Mutating an antibody Fv against a LacI family transcriptional regulator

The target is a LacI family DNA-binding transcriptional regulator from Lactiplantibacillus plantarum, possibly a single domain of it.

Target sequence: MINLADERVKSVSSDNYQAAYLATKYLISHGHRTIGLAGIDHYHTGSQRLAGYQAALKNYSIHGQAEWVQPGDYSYQAGYNVFNAYQELGITGVVAASDMTAAGLQKAAQESNVKLPGALSVVSIDGTLICDIATPALTSVTQNFVQIGIESVNCLVGKSATRLVPVTLVERESVATI

Starting Fv, numbered sequentially along each chain: VH: QVQLQQSGAELVRPGTSVKISCKASGYDFDTYAIGWVKQRPGHGLEWIGDILAGVGSKNYNEKFKGKATLTADTSSSTAYMQLSSLTSEDSAVYFCATWDDDLQYWGQGTTLTVSS VL: DIQMTQSSSSFSVSLGDRTTITCKASEDIEDRLAWFQQKPGNAPRLLISGASTLITGVPSRFSGSGSGKDYTLSITSLQTEDVATYYCQQTRGNKVTFGGGTKLEIK

Predicted complex (target, then binder):
């Protein structure tokens, strides 16, 4: 539903449902069955990611628990702060809502002498430079920020009706098979 | 059709508690948060907090910690806000609302009057 | 944490004229801004999401613009039914803050 004059212009965004689904499925395919979702907000983006995560768990017959979901604000500190809860819950894999949240979680684990990725695996959503500099380097579902910009302009000028830009998973070093 | 139906007006004494309900229909109650907003007569809108019902996660405005308690019952698709230790400052209209992109769907409001 | 300021609490505008309502954030809110209309006795009505996205069913004379800290709601060809109070709202960082509101009246 795109309009340059009197019609409504909808925002262009990444497919957040698919992003969380792919990240969760990736961890499942590597043997994880106790999987956290960390750092999502309570709003539309967070709700879509929650739905995708839950769908992946359901499709693979994993009965998720409410405590496996730890909402936040996409920040580094949100990731850092959830580590203790996940350790107590026996979480082995985490879908982090941002690269920053993933980095915070990995840092808290390192400070507690938890071996990464062997004892805790992390997949993030974003795909920024942080993924390359984090230790271990982050497997991430990558958002295409350039294409979002292109599609936003194309929608404004009437050349495209695309509202959801596809995401892709980029493997790095943050996920162990168990 | 998304619909939020709030419980009716309340007239209560200072120092007591009240529980306001917000029954939701027409969407997946478990994956979308319910927010609560206060509006005193002649004043603006003030966010109290929200609850993500499927996981029980709660966000509070710091001003309302200790005043408001948010809960939800997923089996009945109903969110609740309890206000405690009521004073005349708590007299207001209270709205529940839920997100699509922002607080798009609102309840009709519940008027609370705290009177001695 | 994030403060939202609407500098005018009220002002009068002639029927049919263009008007703007401004909202300033204390920090960059990354276009996570909504505009609401509220008439006496009613719940607020969402007009604009994401700073500039017009909600289905809202008249096209409403538009939103701005970025960073500075945002504007524009109403062209003001109608009598546009007499209301207008609020901005931010949602960055998993918290919600409303502006103080701007009451729009007709001269």
């Amino acid at each position: 539903m795109i309009n340059l004059a009197d019609e409504r212009v909808k925002s262009v965004s990444s497919d957040n449902y698919q992003a969380a689904y792919l990240a969760t499925k990736y961890l499942i395919s590597h043997g994880h069955r106790t999987i956290g979702l960390a750092g999502i907000d309570h709003y539309h983006t967070g709700s879509q990611r929650l739905a995708g995560y839950q769908a992946a768990l359901k499709n693979y017959s994993i009965h998720g628990q409410a405590e496996w979901v730890q909402p936040g604000d996409y920040s580094y500190q949100a990731g850092y702060n959830v580590f203790n809860a996940y350790q107590e819950l026996g979480i082995t894999g985490v879908v982090a809502a941002s690269d920053m949240t993933a980095a915070g979680l990995q840092k808290a684990a390192q400070e507690s002498n938890v071996k990464l990725p062997g004892a805790l695996s992390v997949v993030s959503i974003d795909g920024t430079l942080i993924c390359d500099i984090a230790t271990p380097a982050l497997t991430s579902v990558t958002q295409n920020f350039v294409q979002i910009g292109i599609e936003s302009v194309n929608c404004l000028v009437g050349k495209s009706a695309t509202r959801l830009v596809p995401v892709t998973l980029v493997e790095r070093e943050s996920v162990a098979t168990i | 059709q998304v619909q939020l139906q709030q419980s009716g007006a309340e007239l209560v004494r200072p120092g007591t508690s009240v529980k306001i309900s917000c029954k939701a229909s027409g969407y997946d109650f478990d994956t979308y948060a319910i927010g609560w907003v206060k509006q005193r007569p002649g004043h603006g809108l003030e966010w109290i907090g929200d609850i993500l019902a499927g996981v029980g996660s709660k966000n509070y405005n710091e001003k309302f910690k200790g005043k408001a308690t948010l809960t939800a019952d997923t089996s009945s698709s109903t969110a609740y806000m309890q206000l405690s230790s009521l004073t005349s400052e708590d007299s207001a209209v209270y709205f529940c609302a839920t997100w699509d992109d922002d607080l798009q769907y609102w309840g009709q409001g519940t008027t609370l009057t705290v009177s001695s | 944490d994030i403060q939202m300021t609407q500098s005018s609490s009220s002002f009068s505008v002639s029927l049919g004229d263009r008007t703007t309502i401004t909202c300033k954030a204390s920090e960059d809110i990354e276009d996570r801004l909504a505009w609401f209309q509220q008439k006496p006795g009613n719940a607020p009505r969402l007009l604009i999401s994401g700073a500039s996205t017009l909600i289905t069913g809202v008249p096209s004379r409403f538009s939103g613009s701005g970025s960073g800290k500075d945002y504007t709601l524009s109403i062209t060809s003001l109608q009598t039914e546009d007499v209301a109070t207008y609020y901005c709202q931010q949602t960055r960082g998993n918290k919600v803050t409303f502006g103080g509101g701007t009451k729009l009246e007709i001269k």

Every structure and every verdict on binding here comes from computation, not from experiment.

The first step mutates the starting Fv, which serves as the initial template, with VH Ala33Ser in CDR-H1. It is predicted to be deleterious. The alanine rests against target His42, whereas the serine hydrogen-bonds to that residue's backbone. VH Asp100 gains a backbone bond to target His44, but VL Thr56 loses its packing on target Arg8, and VL Asn94 on target Gly72. The new polar contacts apparently do not repay the lost packing.

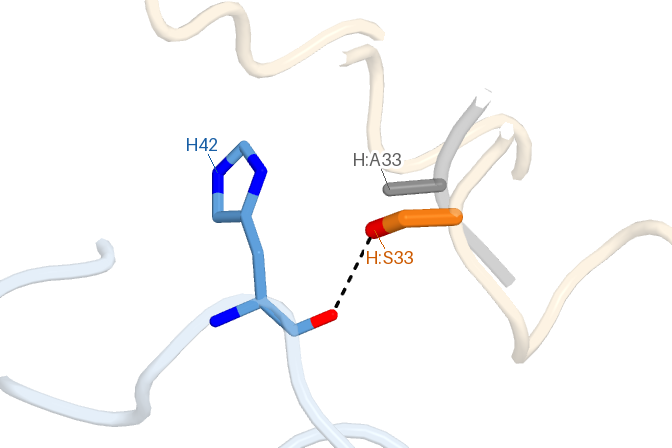
VH Ala33Ser beside target His42, with the old side chain in gray, the new one in orange and the target in blue. These views use one predicted model apiece and draw its polar contacts as dashes; the text counts only contacts that most of the models share.

VL Gly93Thr, in CDR-L3, is predicted to be neutral. The glycine only grazes target Asp73, while the threonine bonds through its backbone to target Tyr43. VH Thr31 and VH Tyr32 also pick up contacts, but VH Ala33 comes off target His42 and VL Thr56 off target Arg8. The exchange seems to even out, and the template stays.

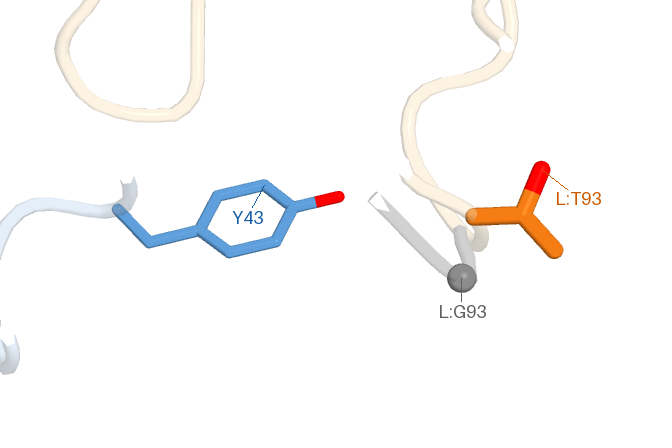
VL Gly93Thr with target Tyr43, the old binder overlaid on the new pose.

With VH Thr31Ser/Gly54Ser, the result is a large predicted loss. In the template, Thr31 of CDR-H1 makes a backbone hydrogen bond to Ser47 on a target helix, and Gly54 of CDR-H2 brushes target Ala66. The variant cannot be placed reliably on the target. Losing a methyl group could matter, as could losing glycine's backbone freedom, but this step does not separate them.

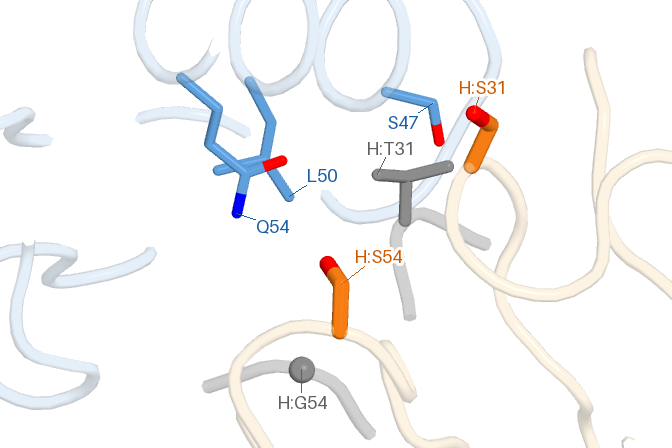
VH Thr31Ser/Gly54Ser with target Ser47, Leu50 and Gln54.

VH Ser57Ala/VL Thr56Arg comes out far behind in the prediction. VH Ser57, in CDR-H2, hydrogen-bonds to target His42 and lies against target Pro71, while VL Thr56, in CDR-L2, bonds to and packs against target Arg8. The variant has no dependable binding mode. Alanine lacks the hydroxyl for the histidine, and arginine brings positive charge toward another arginine, so either could be responsible.

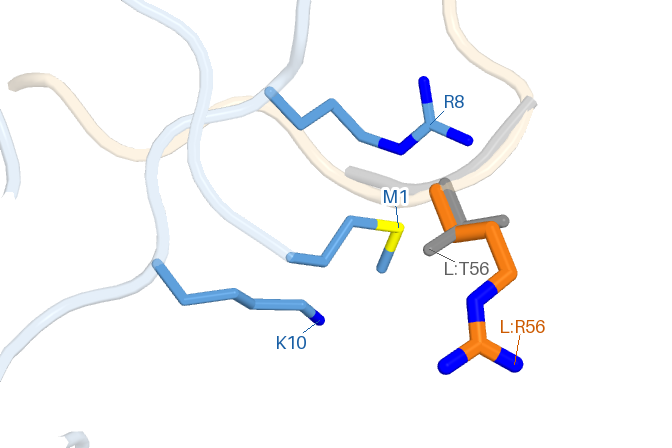
VL Thr56Arg near target Met1, Arg8 and Lys10, the variant overlaid on the earlier design's pose.

The next step, VH Tyr32Lys/Leu52Ser, is predicted to be deleterious. Tyr32 of CDR-H1 lies on target Ser47 and bonds to target Gln48, whereas the lysine finds no lasting partner. Leu52 of CDR-H2 spans target His42 and Leu50, and the serine reaches only the histidine. The Fv shifts, moving VH Val55 from target Leu50 and Val69 to target Ile40, Asp41 and His42. Poorer cover of the hydrophobic patch is a plausible cost, though neither mutation is isolated.

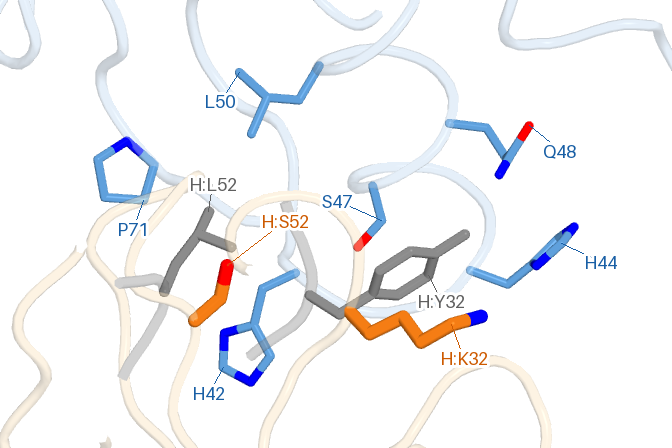
VH Leu52Ser/Tyr32Lys with target His42, His44, Ser47, Gln48, Leu50 and Pro71.

For VH Ser57Gly/VL Gly93Trp, the predicted loss is large. Glycine removes the side chain that meets target His42 and Pro71, while tryptophan adds a bulky ring system where the template only skims target Asp73. No trustworthy complex emerges. Threonine is tolerated at VL 93, but that says little about something as big as tryptophan, so both mutations remain suspects.

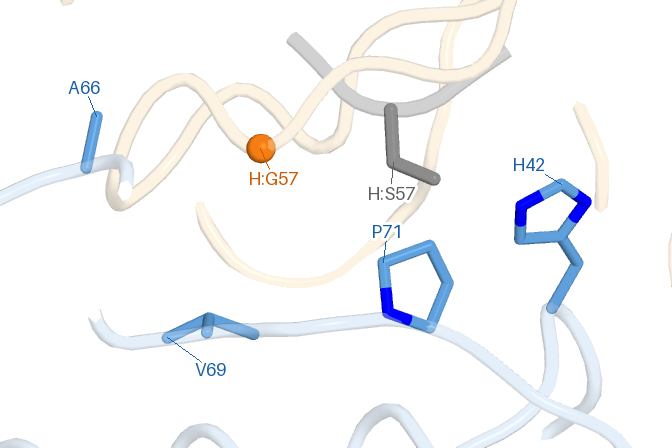
VH Ser57Gly with target His42, Ala66, Val69 and Pro71.

VH Leu52Phe is predicted to be strongly deleterious. The ring keeps the leucine's contact with target Leu50 but trades target His42 for Ser47. VH Ser57 gains packing on target Val69, while VL Thr56 loses target Arg8 and VL Asn94 no longer rests on target Gly72. Hydrophobicity alone seems insufficient here, and leucine's branched shape probably fits better between the histidine and the helix.

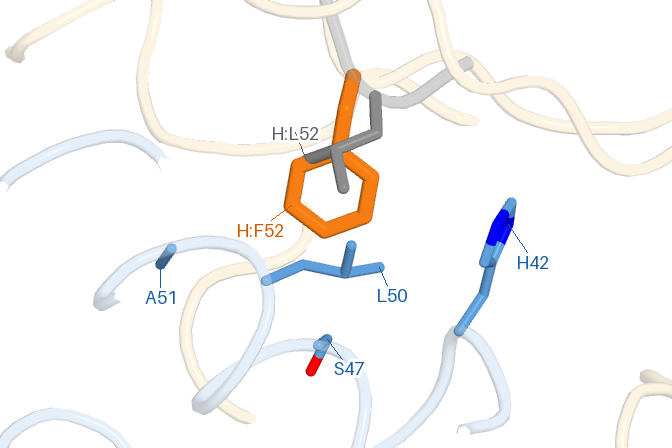
VH Leu52Phe with target His42, Ser47, Leu50 and Ala51, the old binder overlaid on the new pose.

VH Thr31Glu/VL Val96Ile falls well behind the template in the prediction. The glutamate retains the backbone bond to target Ser47 and adds packing on target Ala51, and the CDR-L3 isoleucine sits on target Tyr43 as the valine does. However, the Fv moves, separating VH Tyr32 from target Gln48 and VL Thr56 from target Arg8. One or both larger side chains may push it out of position.

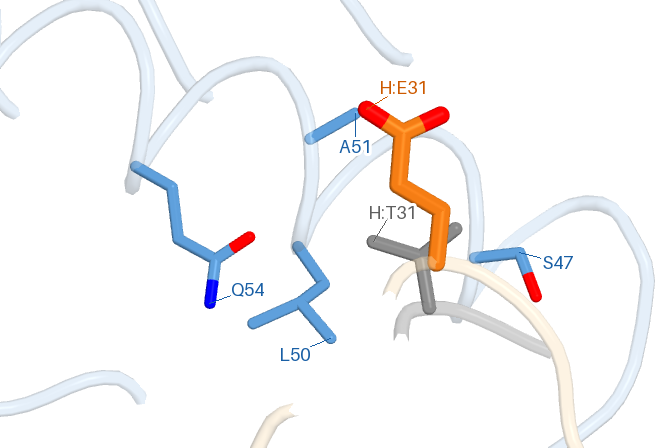
VH Thr31Glu with target Ser47, Leu50, Ala51 and Gln54.

VH Asp100Ser, in CDR-H3, is predicted to be beneficial. The aspartate only just reaches target His44, and the serine is similarly marginal against target Ala5 and His44. VL Thr56 even loses a hydrogen bond to target Arg8, so the contacts do not explain the gain. Possibly it helps to remove a charge that has no firm partner at the interface. This variant becomes the template.

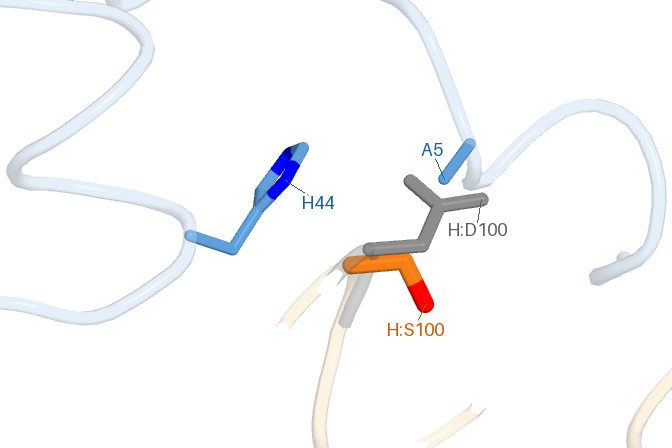
VH Asp100Ser with target Ala5 and His44.

On that template, VH Ser57Met gives a large predicted loss. The small hydroxyl side chain between target His42 and Pro71 becomes a long nonpolar one, and the Fv has no reliable placement. This mutation stands alone, so the position itself is sensitive. Together with the alanine and glycine variants, it suggests a need for both small size and hydrogen bonding.

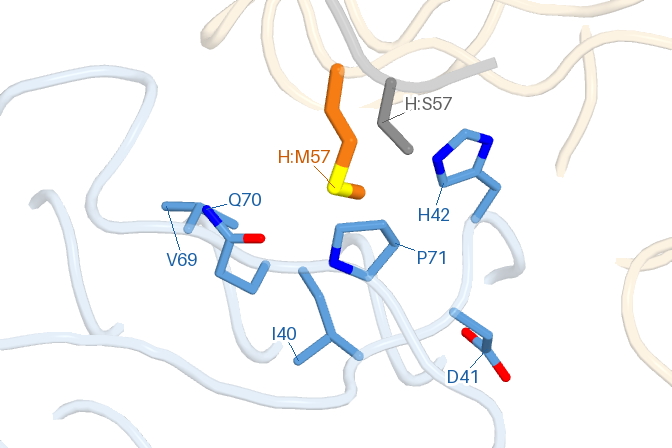
VH Ser57Met with target Ile40, Asp41, His42, Val69, Gln70 and Pro71.

VL Leu54Asp, in CDR-L2, leaves the prediction essentially level. The leucine makes glancing contact with target Val9, the aspartate makes none that persists, and VH Ser57 adds packing on target His42. The position is probably too peripheral for this change in chemistry to matter. The mutation is not kept.

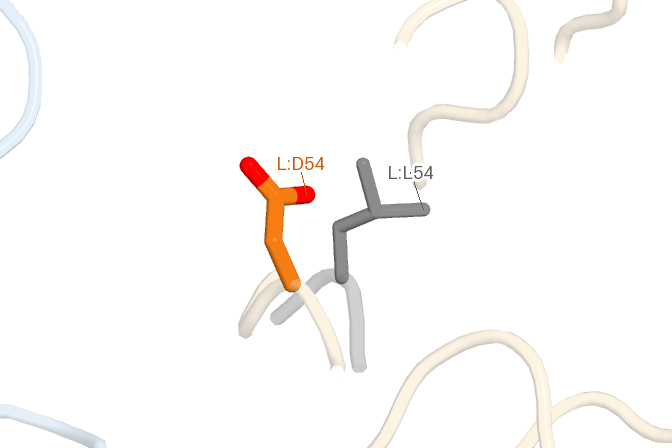
VL Leu54Asp, with no target residue near enough to be drawn.

VH Ser57Met/Tyr105Phe is predicted to be severely deleterious. Tyr105 of CDR-H3 has no regular contact with the target, and the methionine again removes the hydroxyl that serves target His42. The complex cannot be modelled with confidence. Since Ser57Met does this by itself, the step shows only that Tyr105Phe does not rescue it.

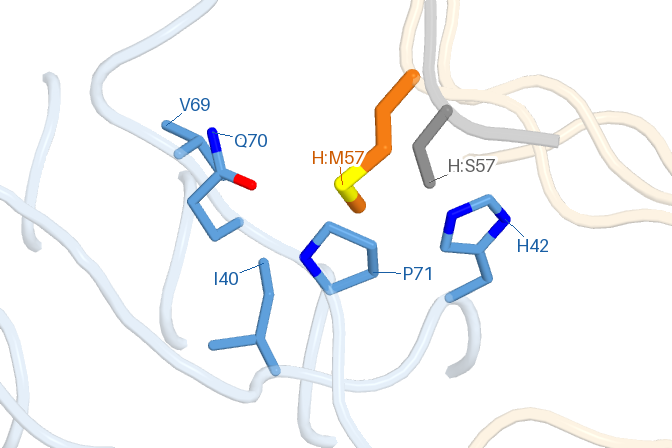
VH Ser57Met with target Ile40, His42, Val69, Gln70 and Pro71.

VL Thr56Tyr makes no appreciable difference to the prediction. In the current template, the threonine packs on target Arg8 and bonds to the backbone of target Arg8 and Val9. The tyrosine holds none of these contacts, while VH Asn59 gains a hydrogen bond to target His42. The CDR-L2 contact with this loop therefore looks dispensable, or at least easily offset. The template keeps its threonine.

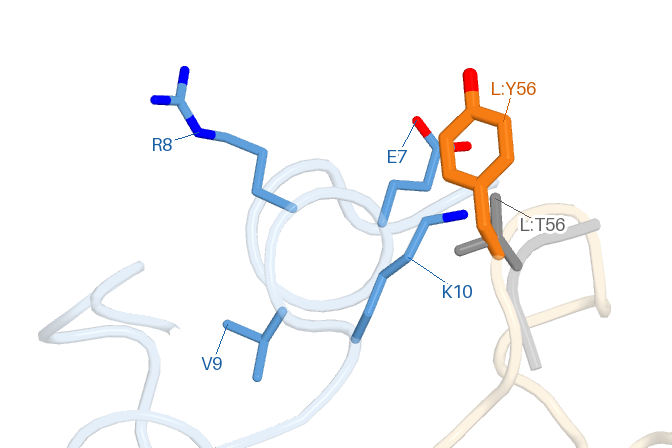
VL Thr56Tyr with target Glu7, Arg8, Val9 and Lys10.

VH Thr31Ser, now by itself, comes out behind in the prediction. Both residues make the same backbone bond to target Ser47, so the contacts offer no explanation. Threonine's methyl group may steady the loop or fill space beside the target helix. The loss is milder than with Thr31Ser/Gly54Ser, which hints that Gly54Ser adds its own cost, although the templates differ.

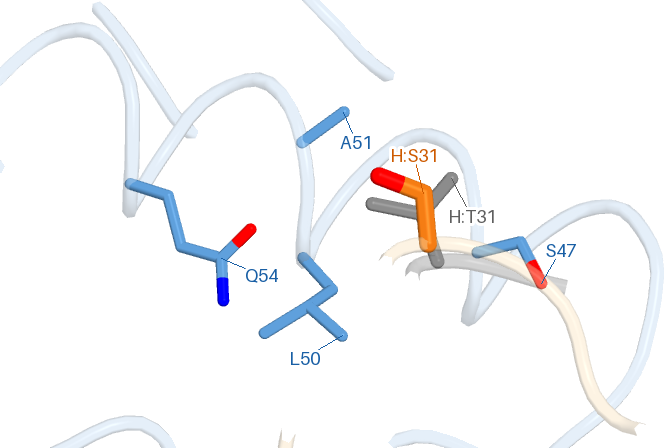
VH Thr31Ser with target Ser47, Leu50, Ala51 and Gln54.

VH Val55Ser/VL Asn94Lys brings a large predicted loss. VH Val55, in CDR-H2, covers target Leu50, Val69 and Pro71. VL Asn94, in CDR-L3, nestles against target Asp41, Gly72 and Asp73, bonds to the backbone of target His42 and Gly72, and reaches target Tyr43 through its own backbone. The variant finds no convincing pose. Serine is a poor match for the nonpolar patch, and lysine cannot copy the amide's bonding despite the nearby aspartates, so either could account for the result.

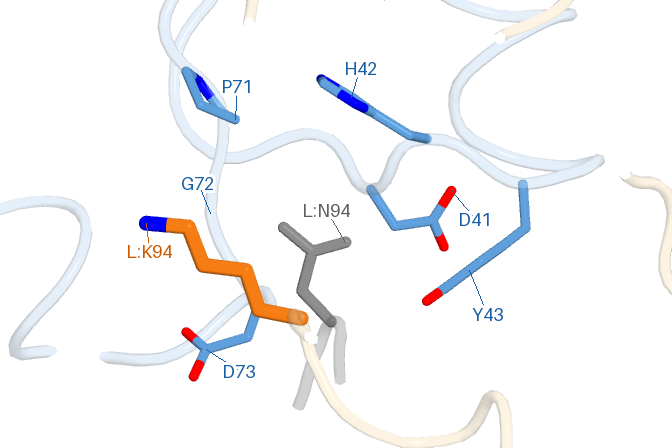
VL Asn94Lys with target Asp41, His42, Tyr43, Pro71, Gly72 and Asp73.

VH Tyr32Asn/VL Ser52Arg comes out ahead in the prediction. The asparagine gives up the tyrosine's bond to target Gln48 and only brushes target Ser47. VL 52, in CDR-L2, has no consistent target contact as either serine or arginine. Meanwhile VH Thr31 gains packing on target Leu50 and Ala51. A smaller neighbor may let it settle against the helix, but the same packing appears in the neutral Gly93Thr step, and neither mutation can be credited separately. Both enter the template.

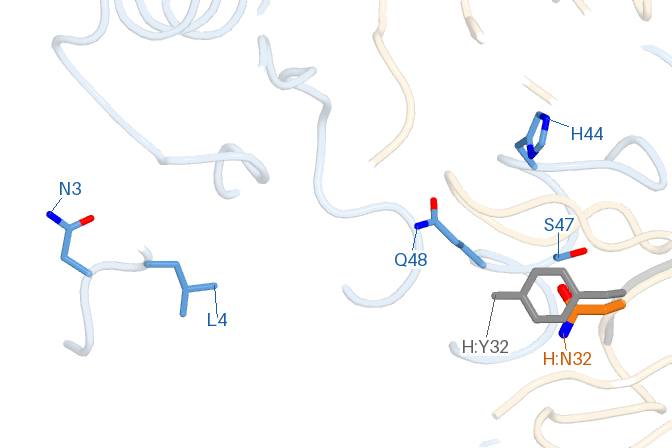
VH Tyr32Asn with target Asn3, Leu4, His44, Ser47 and Gln48.

The best design overall is therefore VH Tyr32Asn/VH Asp100Ser/VL Ser52Arg. It is predicted to improve on the starting Fv, and its interface is modelled with confidence.

Final Fv: VH: QVQLQQSGAELVRPGTSVKISCKASGYDFDTNAIGWVKQRPGHGLEWIGDILAGVGSKNYNEKFKGKATLTADTSSSTAYMQLSSLTSEDSAVYFCATWSDDLQYWGQGTTLTVSS VL: DIQMTQSSSSFSVSLGDRTTITCKASEDIEDRLAWFQQKPGNAPRLLISGARTLITGVPSRFSGSGSGKDYTLSITSLQTEDVATYYCQQTRGNKVTFGGGTKLEIK

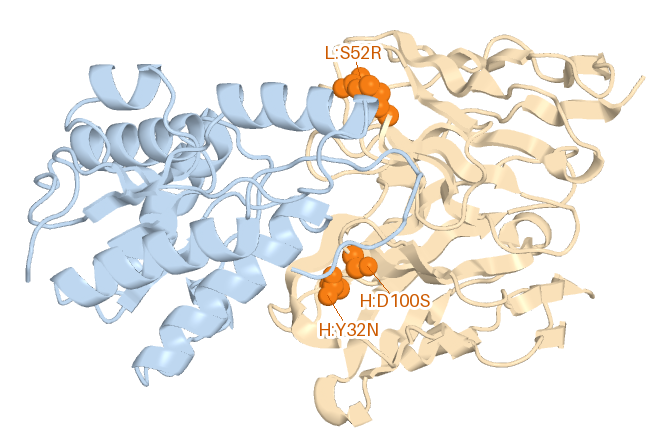
The final complex, with the target in pale blue, the Fv in pale orange and the side chains that differ from the start as orange spheres.

The predictions favor a binder that closely surrounds target His42 and Tyr43. The histidine takes hydrogen bonds from the small polar side chains of VH Asp50, Ser57 and Asn59, and packing from VH Ala33 and Leu52. The tyrosine is held by VH Asp50 and Trp99 and VL Thr91 and Val96, while the amide of VL Asn94 bonds to the backbone of target His42 and Gly72. Beside these loops, target Leu50 and Val69 appear to suit the medium aliphatic side chains of VH Leu52 and Val55, and the helix at target Ser47 and Ala51 suits threonine at VH 31. Single mutations support the original residues at VH 31, 33, 52 and 57, while the case for the others rests on contacts or paired mutations.

The predictions disfavor replacing VH Ser57, putting phenylalanine at VH 52, or putting serine at VH 31 or 33. They leave more freedom at the edges, where VL 54, 56 and 93 each accept a substitution and the gains arise. There they favor serine over aspartate at VH 100, and asparagine at VH 32 together with arginine at VL 52, with the residues around target His42 and Tyr43 left intact.